# Shaping a Minibinder Interface with MraZ

The target was the transcriptional regulator MraZ from a Planctomycetota bacterium.

Target sequence: MVFTGESFHSLDTKHRVFVPKRFQNVLGSAADGPPKLVLTRGFENSLFLFSISGFSAVLRRLKTQPFGGPRMRNMQRRFFSNVHETQLDASGRVVLPEKLRRYAEIQKEVVMVGVADRAEIWDRARWERFDEEGADEYDELDVVLTGDAYVEEPQSDETSLT

Starting binder sequence: SEEEDVEEAEEIMEYLRSFIKNNDVDNADEILAELGEYLQAADEVAEELEDSEDEEVQELLDELLDLMEKAFHRQFDLAVKAEAREALEAAQ

All structures and changes in binding were predicted computationally, and none was confirmed by measurement.

## The binder's second and third helices

Trial 1 made E50→D in helix 2 of the binder. The variant was predicted to associate about as readily as the reference, meaning the best design so far, here the starting one. Glutamate had rested against target R71 and formed a salt bridge with it. The shorter aspartate kept only the bridge, suggesting that the packing added little. The mutation was not kept.

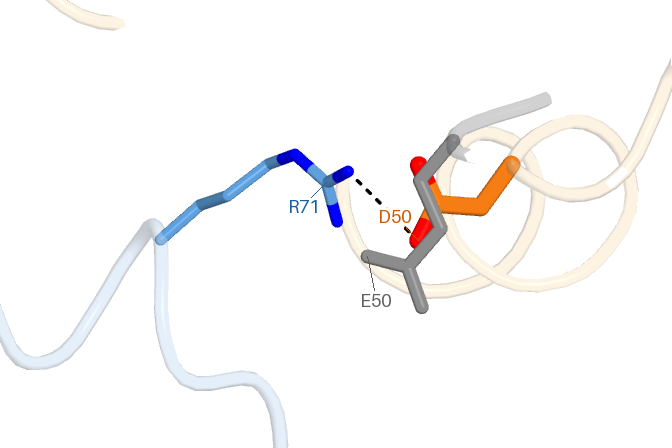
E50→D beside target R71, with the old side chain in gray, the new one in orange and target residues in blue. In every panel, a dashed line is a polar contact in that particular model; a bond that most other predictions lack is treated as absent in the text.

Trial 2 combined L65→D, A84→E and L88→Q in helix 3. As a result, predicted affinity was gained. Binder position 65 exchanged nonpolar contact with target R71 for a salt bridge. Where alanine had only grazed the surface, E84 bridged to target R118, despite the like charge of target D117 nearby. Binder Q88 gave up leucine's contact with target A116. Pairing carboxylates with arginines plausibly outweighed the costs, though no mutation could be credited alone. All three entered the reference.

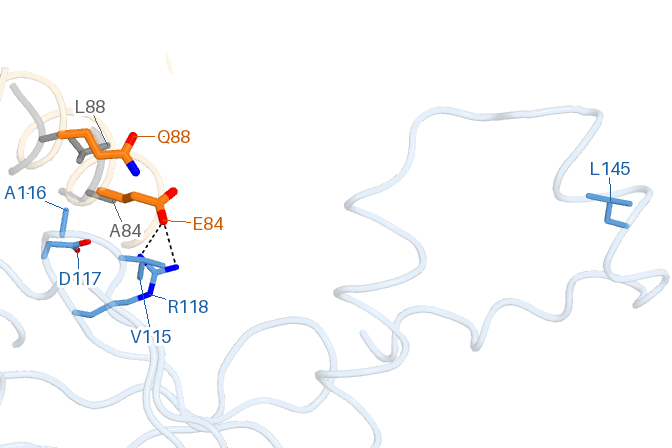
A84→E and L88→Q near target A116, D117 and R118.

Trial 3 introduced L32→I, L39→F and E69→L. Carrying these, the binder formed a stronger predicted interaction than the reference. Binder I32 reached target L62 as well as R61, and F39 lay against target M72 and M75, where leucine had only brushed M72. Binder L69 traded a salt bridge with target R78 for packing against R78 and F79, and in the shifted pose binder D66 took over that bridge. Together, the mutations seemed to cover more hydrophobic surface while keeping the arginine paired. This design became the reference.

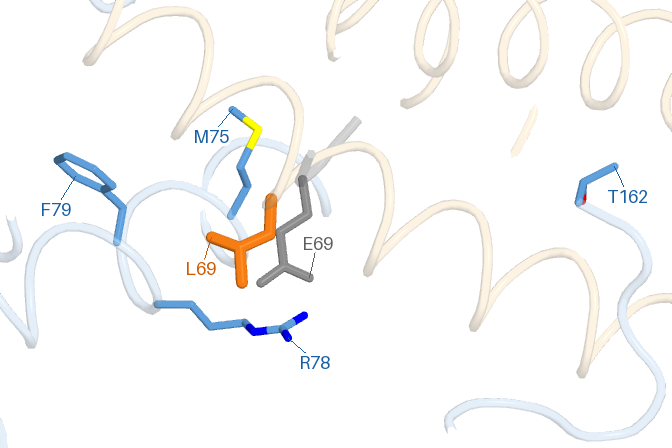
E69→L among target M75, R78 and F79.

## Around target V58, R61 and R118

Trial 4 made Q40→M, L61→I and A79→K, a variant predicted to associate far less readily than the reference. Binder Q40 had skimmed target M72, L61 had met target R71, and A79 had nestled against target R61 and L62. The variant could not be placed reliably, so no new contacts explained the loss. A long, positive lysine beside target R61 was one possible cause. The reference stood.

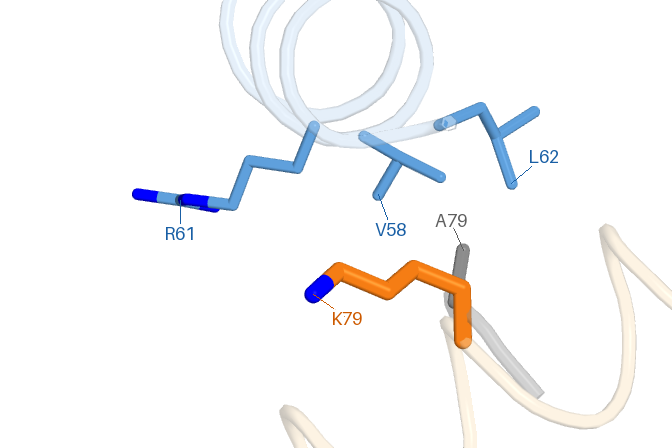
A79→K with target V58, R61 and L62.

Trial 5 combined F39→V, V80→M and E84→D. As a result, much predicted affinity was lost, and the set was dropped. The small binder V39 retained target M72 but no longer reached M75. Binder M80 left target F43 and F48 for F50, while D84 lost the bridge to target R118 and sat against the acidic D117. The pose also shifted, and any of these changes could have contributed.

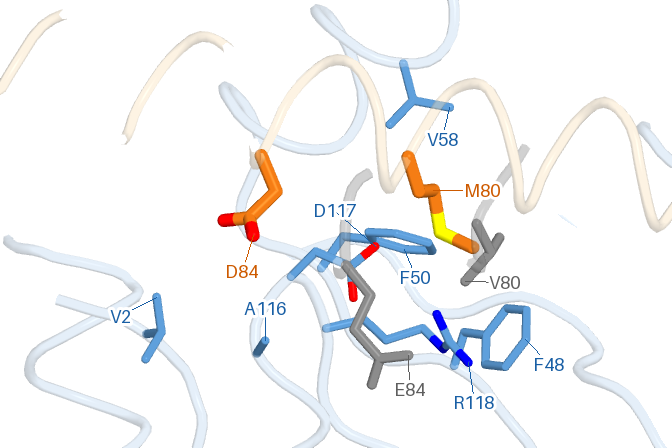
V80→M and E84→D near target F48, F50, V58, D117 and R118.

Trial 6 introduced M68→F, V80→I and E84→Q. Carrying them, the binder formed a far weaker modelled interaction, so the reference stayed. Binder F68 touched target R71, M72 and M75, as methionine had. Binder I80 exchanged target F43 for F50, the neutral Q84 could not form a salt bridge with target R118, and the pose moved. The parallels with trial 5 hinted that V80, E84 or both mattered, without separating them.

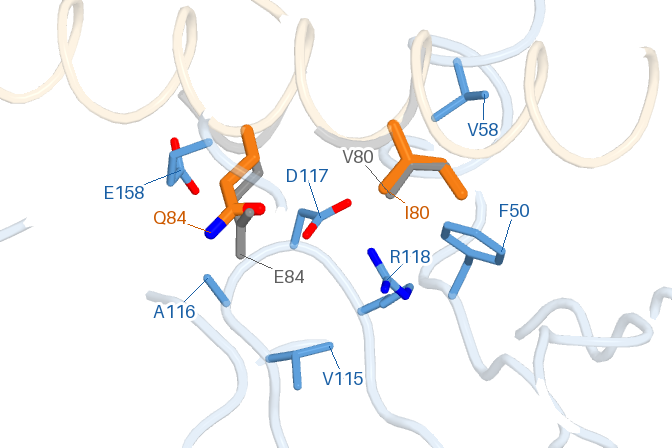
V80→I and E84→Q near target F50, V58, D117 and R118, with the old binder laid onto the new pose.

Trial 7 made I32→F alone, and the variant was predicted to associate more readily than the reference. The ring kept contact with target R61 but not L62. Target L62 instead met binder F76 and formed a backbone hydrogen bond with binder Q75, while binder D29 switched its salt bridge from target R61 to K63. Aromatic rings often lie well against arginine, although the benefit may also have come from these neighboring adjustments. F32 was carried forward.

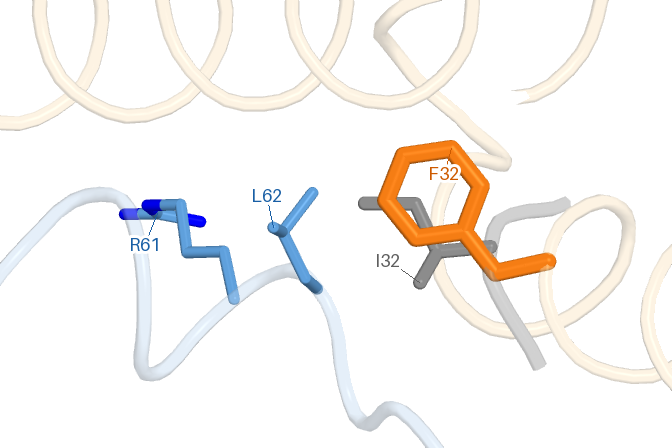
I32→F beside target R61 and L62.

Trial 8 combined A79→F, E83→W and E84→T. The result was a large loss of predicted affinity, and none was kept. At binder position 79, the ring added target V58 and R61 to alanine's contact with L62. However, binder W83 gave up the salt bridge to target R61, and T84 offered target R118 only a hydrogen bond. Extra bulk apparently could not compensate for the lost charge pairing.

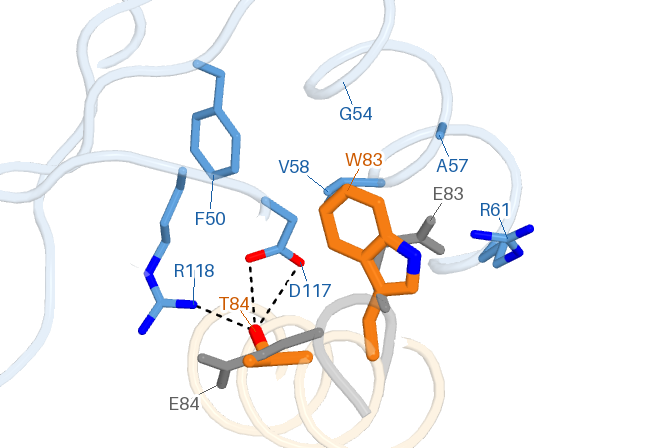
E83→W and E84→T near target A57, V58, R61, D117 and R118.

Trial 9 introduced V80→R. Carrying it, the binder was expected to interact more weakly than the reference, and valine stayed. Valine had fitted among target F43, F48, V58 and R118. Arginine retained only R118 of these, touched target F50, and brought like charges together. Methionine and isoleucine had also lost target F43, albeit alongside other mutations, so the site seemed to favor a compact nonpolar residue, with repulsion an added problem for arginine.

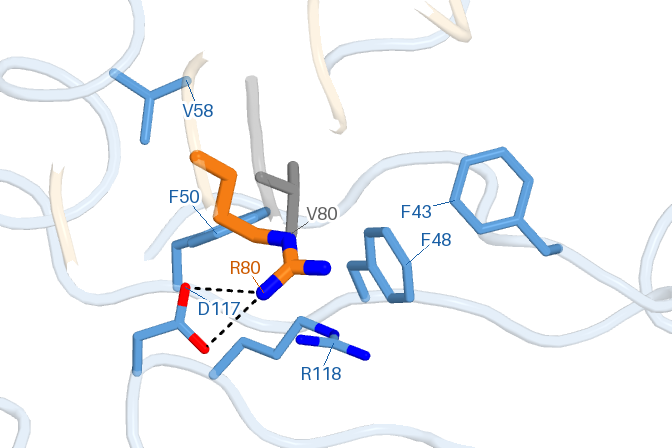
V80→R among target F43, F48, F50, V58 and R118.

## The rim and the hydrophobic center

Trial 10 made E50→T, a variant predicted to associate about as readily as the reference. Binder E50 had lost its bridge to target R71 in trial 3, and both glutamate and threonine now merely brushed that residue. Together with trial 1, this suggested a tolerant position on the rim. E50 remained.

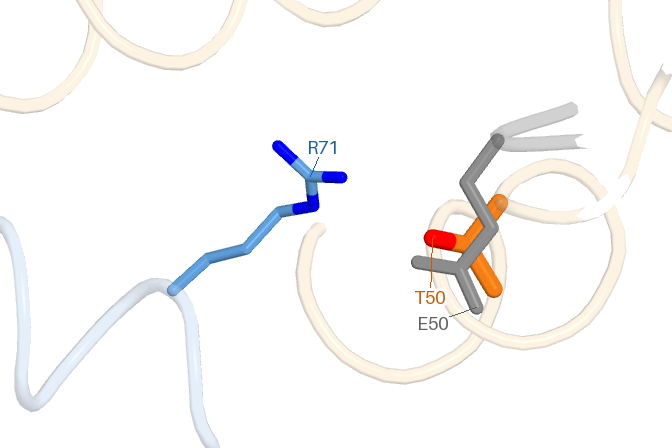
E50→T beside target R71.

Trial 11 combined D65→N, F76→M and E86→D. As a result, predicted affinity fell steeply, and the reference was unchanged. Binder F76 had sat among target F48, F50, F55, V58, L62 and F79, whereas methionine missed F48, F50 and F55. Binder N65 reduced the salt bridge with target R71 to a hydrogen bond, while D86 still bridged to target R61. Lost aromatic packing and lost charge at position 65 were both plausible causes.

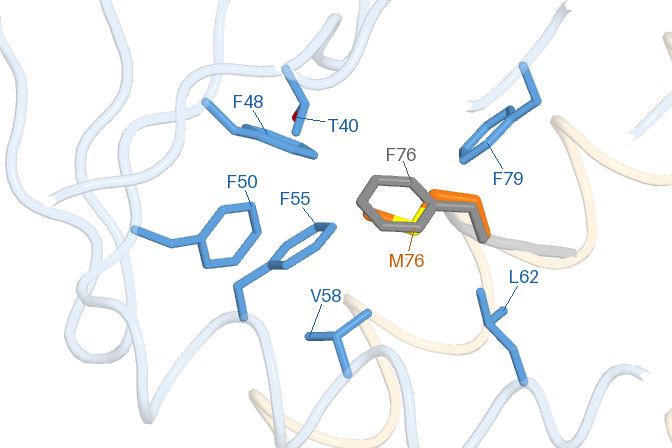
F76→M among target F48, F50, F55, V58, L62 and F79.

Trial 12 introduced Q40→W, A42→E and F72→M. With these, the binder formed a far weaker predicted interaction, and all were discarded. Methionine at binder position 72 kept target M75 and F79 but lost the ring's contacts with T64 and F80. Binder positions 40 and 42 had scarcely reached the target; now W40 met target G68, and E42 found no lasting partner. The pose shifted, parting binder F39 from target M75. Either the missing ring or the helix 2 mutations could have unsettled the fit.

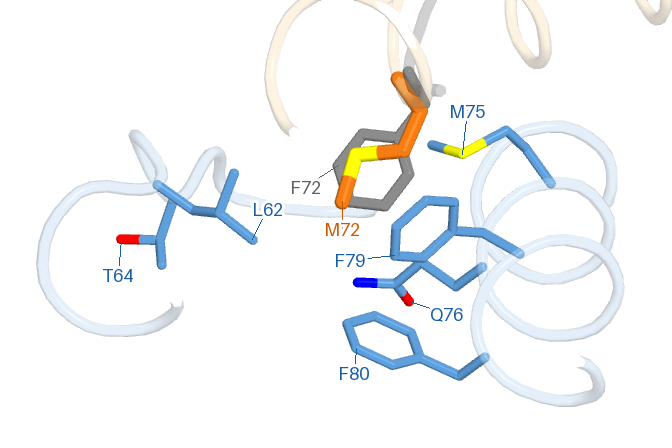
F72→M near target T64, M75, F79 and F80.

## Around target R61 to M75

Trial 13 made D43→E, Q75→G and E86→Y. This variant was predicted to associate less readily than the reference and was not kept. Binder D43 had hydrogen-bonded to the backbone of target G69, R71 and M72, and the longer glutamate lost the bond to G69. Binder G75 lacked a side chain to bond with the backbone of target L62, and Y86 lost the salt bridge to target R61. Each mutation removed a polar interaction, so the cost could not be assigned.

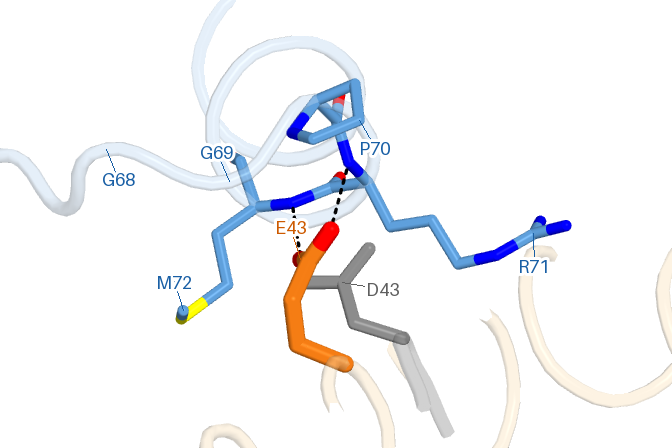
D43→E beside target G69, P70, R71 and M72.

Trial 14 introduced Q75→P, and as a result much computed affinity was lost. Proline hardly reached target L62 and lost glutamine's hydrogen bond to it. The pose shifted, breaking binder D43's bonds to the backbone of target R71 and M72, and binder D66's bridge to target R78. The glycine-bearing variant had also lacked the L62 bond yet suffered less, which suggested that proline additionally distorted helix 3. Q75 stayed.

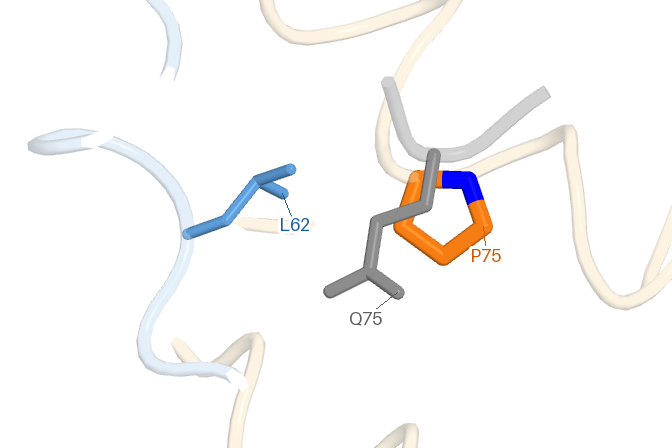
Q75→P beside target L62.

Trial 15 made E86→D alone. Carrying it, the binder formed a predicted interaction that roughly matched that of the reference, which was retained. Either acid bridged to target R61, so side-chain length seemed unimportant here. This also pointed to D65→N, F76→M or both as the source of the loss in trial 11.

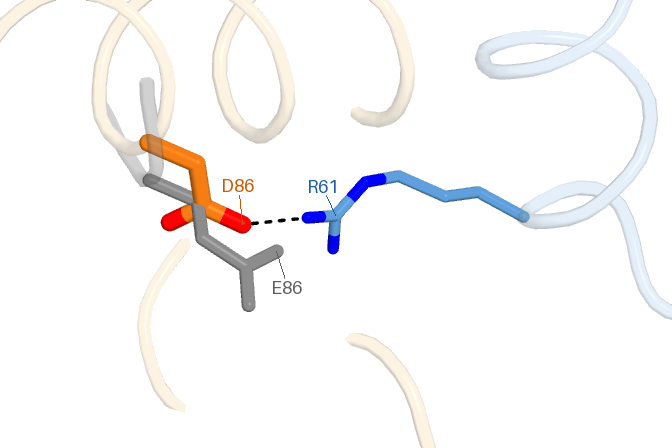
E86→D beside target R61.

Trial 16 made D43→Y, and the variant was predicted to associate far less readily than the reference. Tyrosine only skimmed target G68 and R71, with none of aspartate's backbone hydrogen bonds. A short carboxylate suits the exposed backbone NH groups at the start of a helix, such as the one beginning at target P70. That role would also explain why glutamate had preserved part of the network in trial 13. D43 was retained.

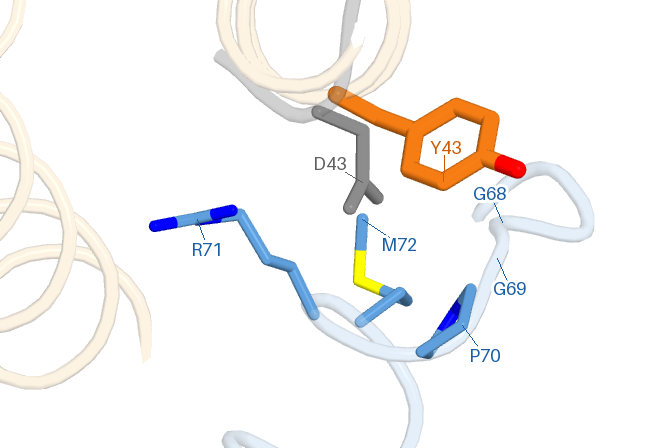
D43→Y near target G68, G69, P70, R71 and M72.

Trial 17 introduced M68→E. As a result, predicted affinity dropped sharply, and the mutation was rejected. Methionine had lain against target R71, M72 and M75. Glutamate gained a salt bridge to R71 but gave up that packing, and binder D43 lost its bond to the R71 backbone. The same arginine paired with binder D65, but position 68 apparently needed to cover the target's methionines.

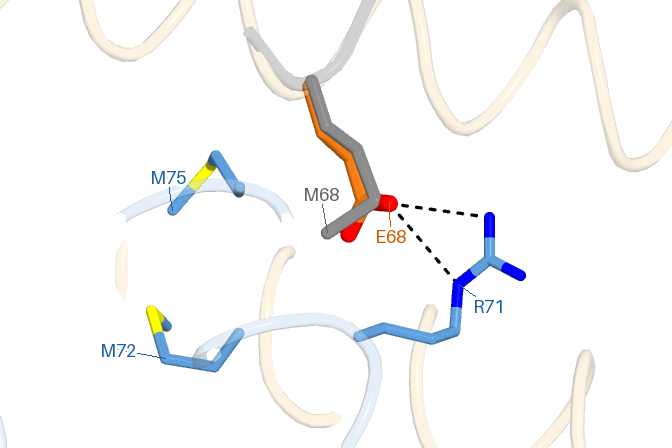
M68→E among target R71, M72 and M75.

## The interface as a whole

The best design came from trial 7 and was predicted to bind far better than the start. It carried L32→F, L39→F, L65→D, E69→L, A84→E and L88→Q.

Final binder sequence: SEEEDVEEAEEIMEYLRSFIKNNDVDNADEIFAELGEYFQAADEVAEELEDSEDEEVQELLDELDDLMLKAFHRQFDLAVKAEEREAQEAAQ

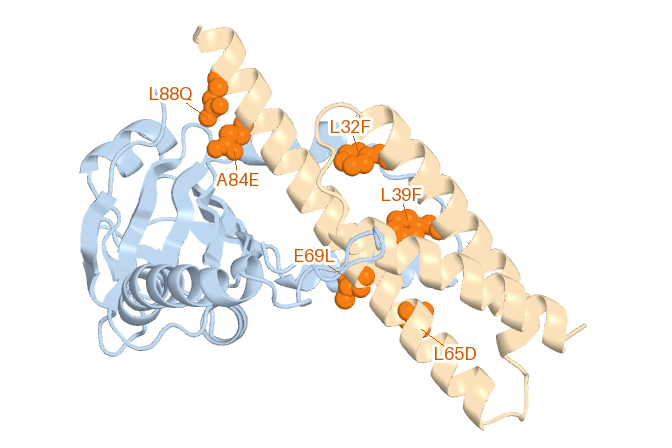
The final complex, with the target in pale blue, the binder in pale orange and side chains that differ from the start as orange spheres.

The predictions favored a hydrophobic center on helix 3. It had aromatic rings at binder positions 72 and 76, facing the target's phenylalanines, and a compact valine at 80, beside target F43 and F48. Nonpolar binder F39, M68 and L69 extended this surface over target M72, M75 and F79, and phenylalanine was preferred to isoleucine at binder position 32, against target R61.

Around that center, the predictions favored acids facing arginines: binder D65 with target R71, D66 with R78, E83 and E86 with R61, and E84 with R118. Binder D43 and Q75 supplied hydrogen bonds to the target's backbone. Single mutations supported the preferences at binder positions 32, 43, 68, 75 and 80, while the others rested on grouped mutations or contacts alone. Position 50 was tolerant, and 86 accepted either acid.

The predictions argued against glutamate at binder position 68, arginine at 80, tyrosine at 43 and proline at 75. Less directly, they also disfavored enlarging binder A79, removing the central rings, or neutralizing the acids that met the target's arginines.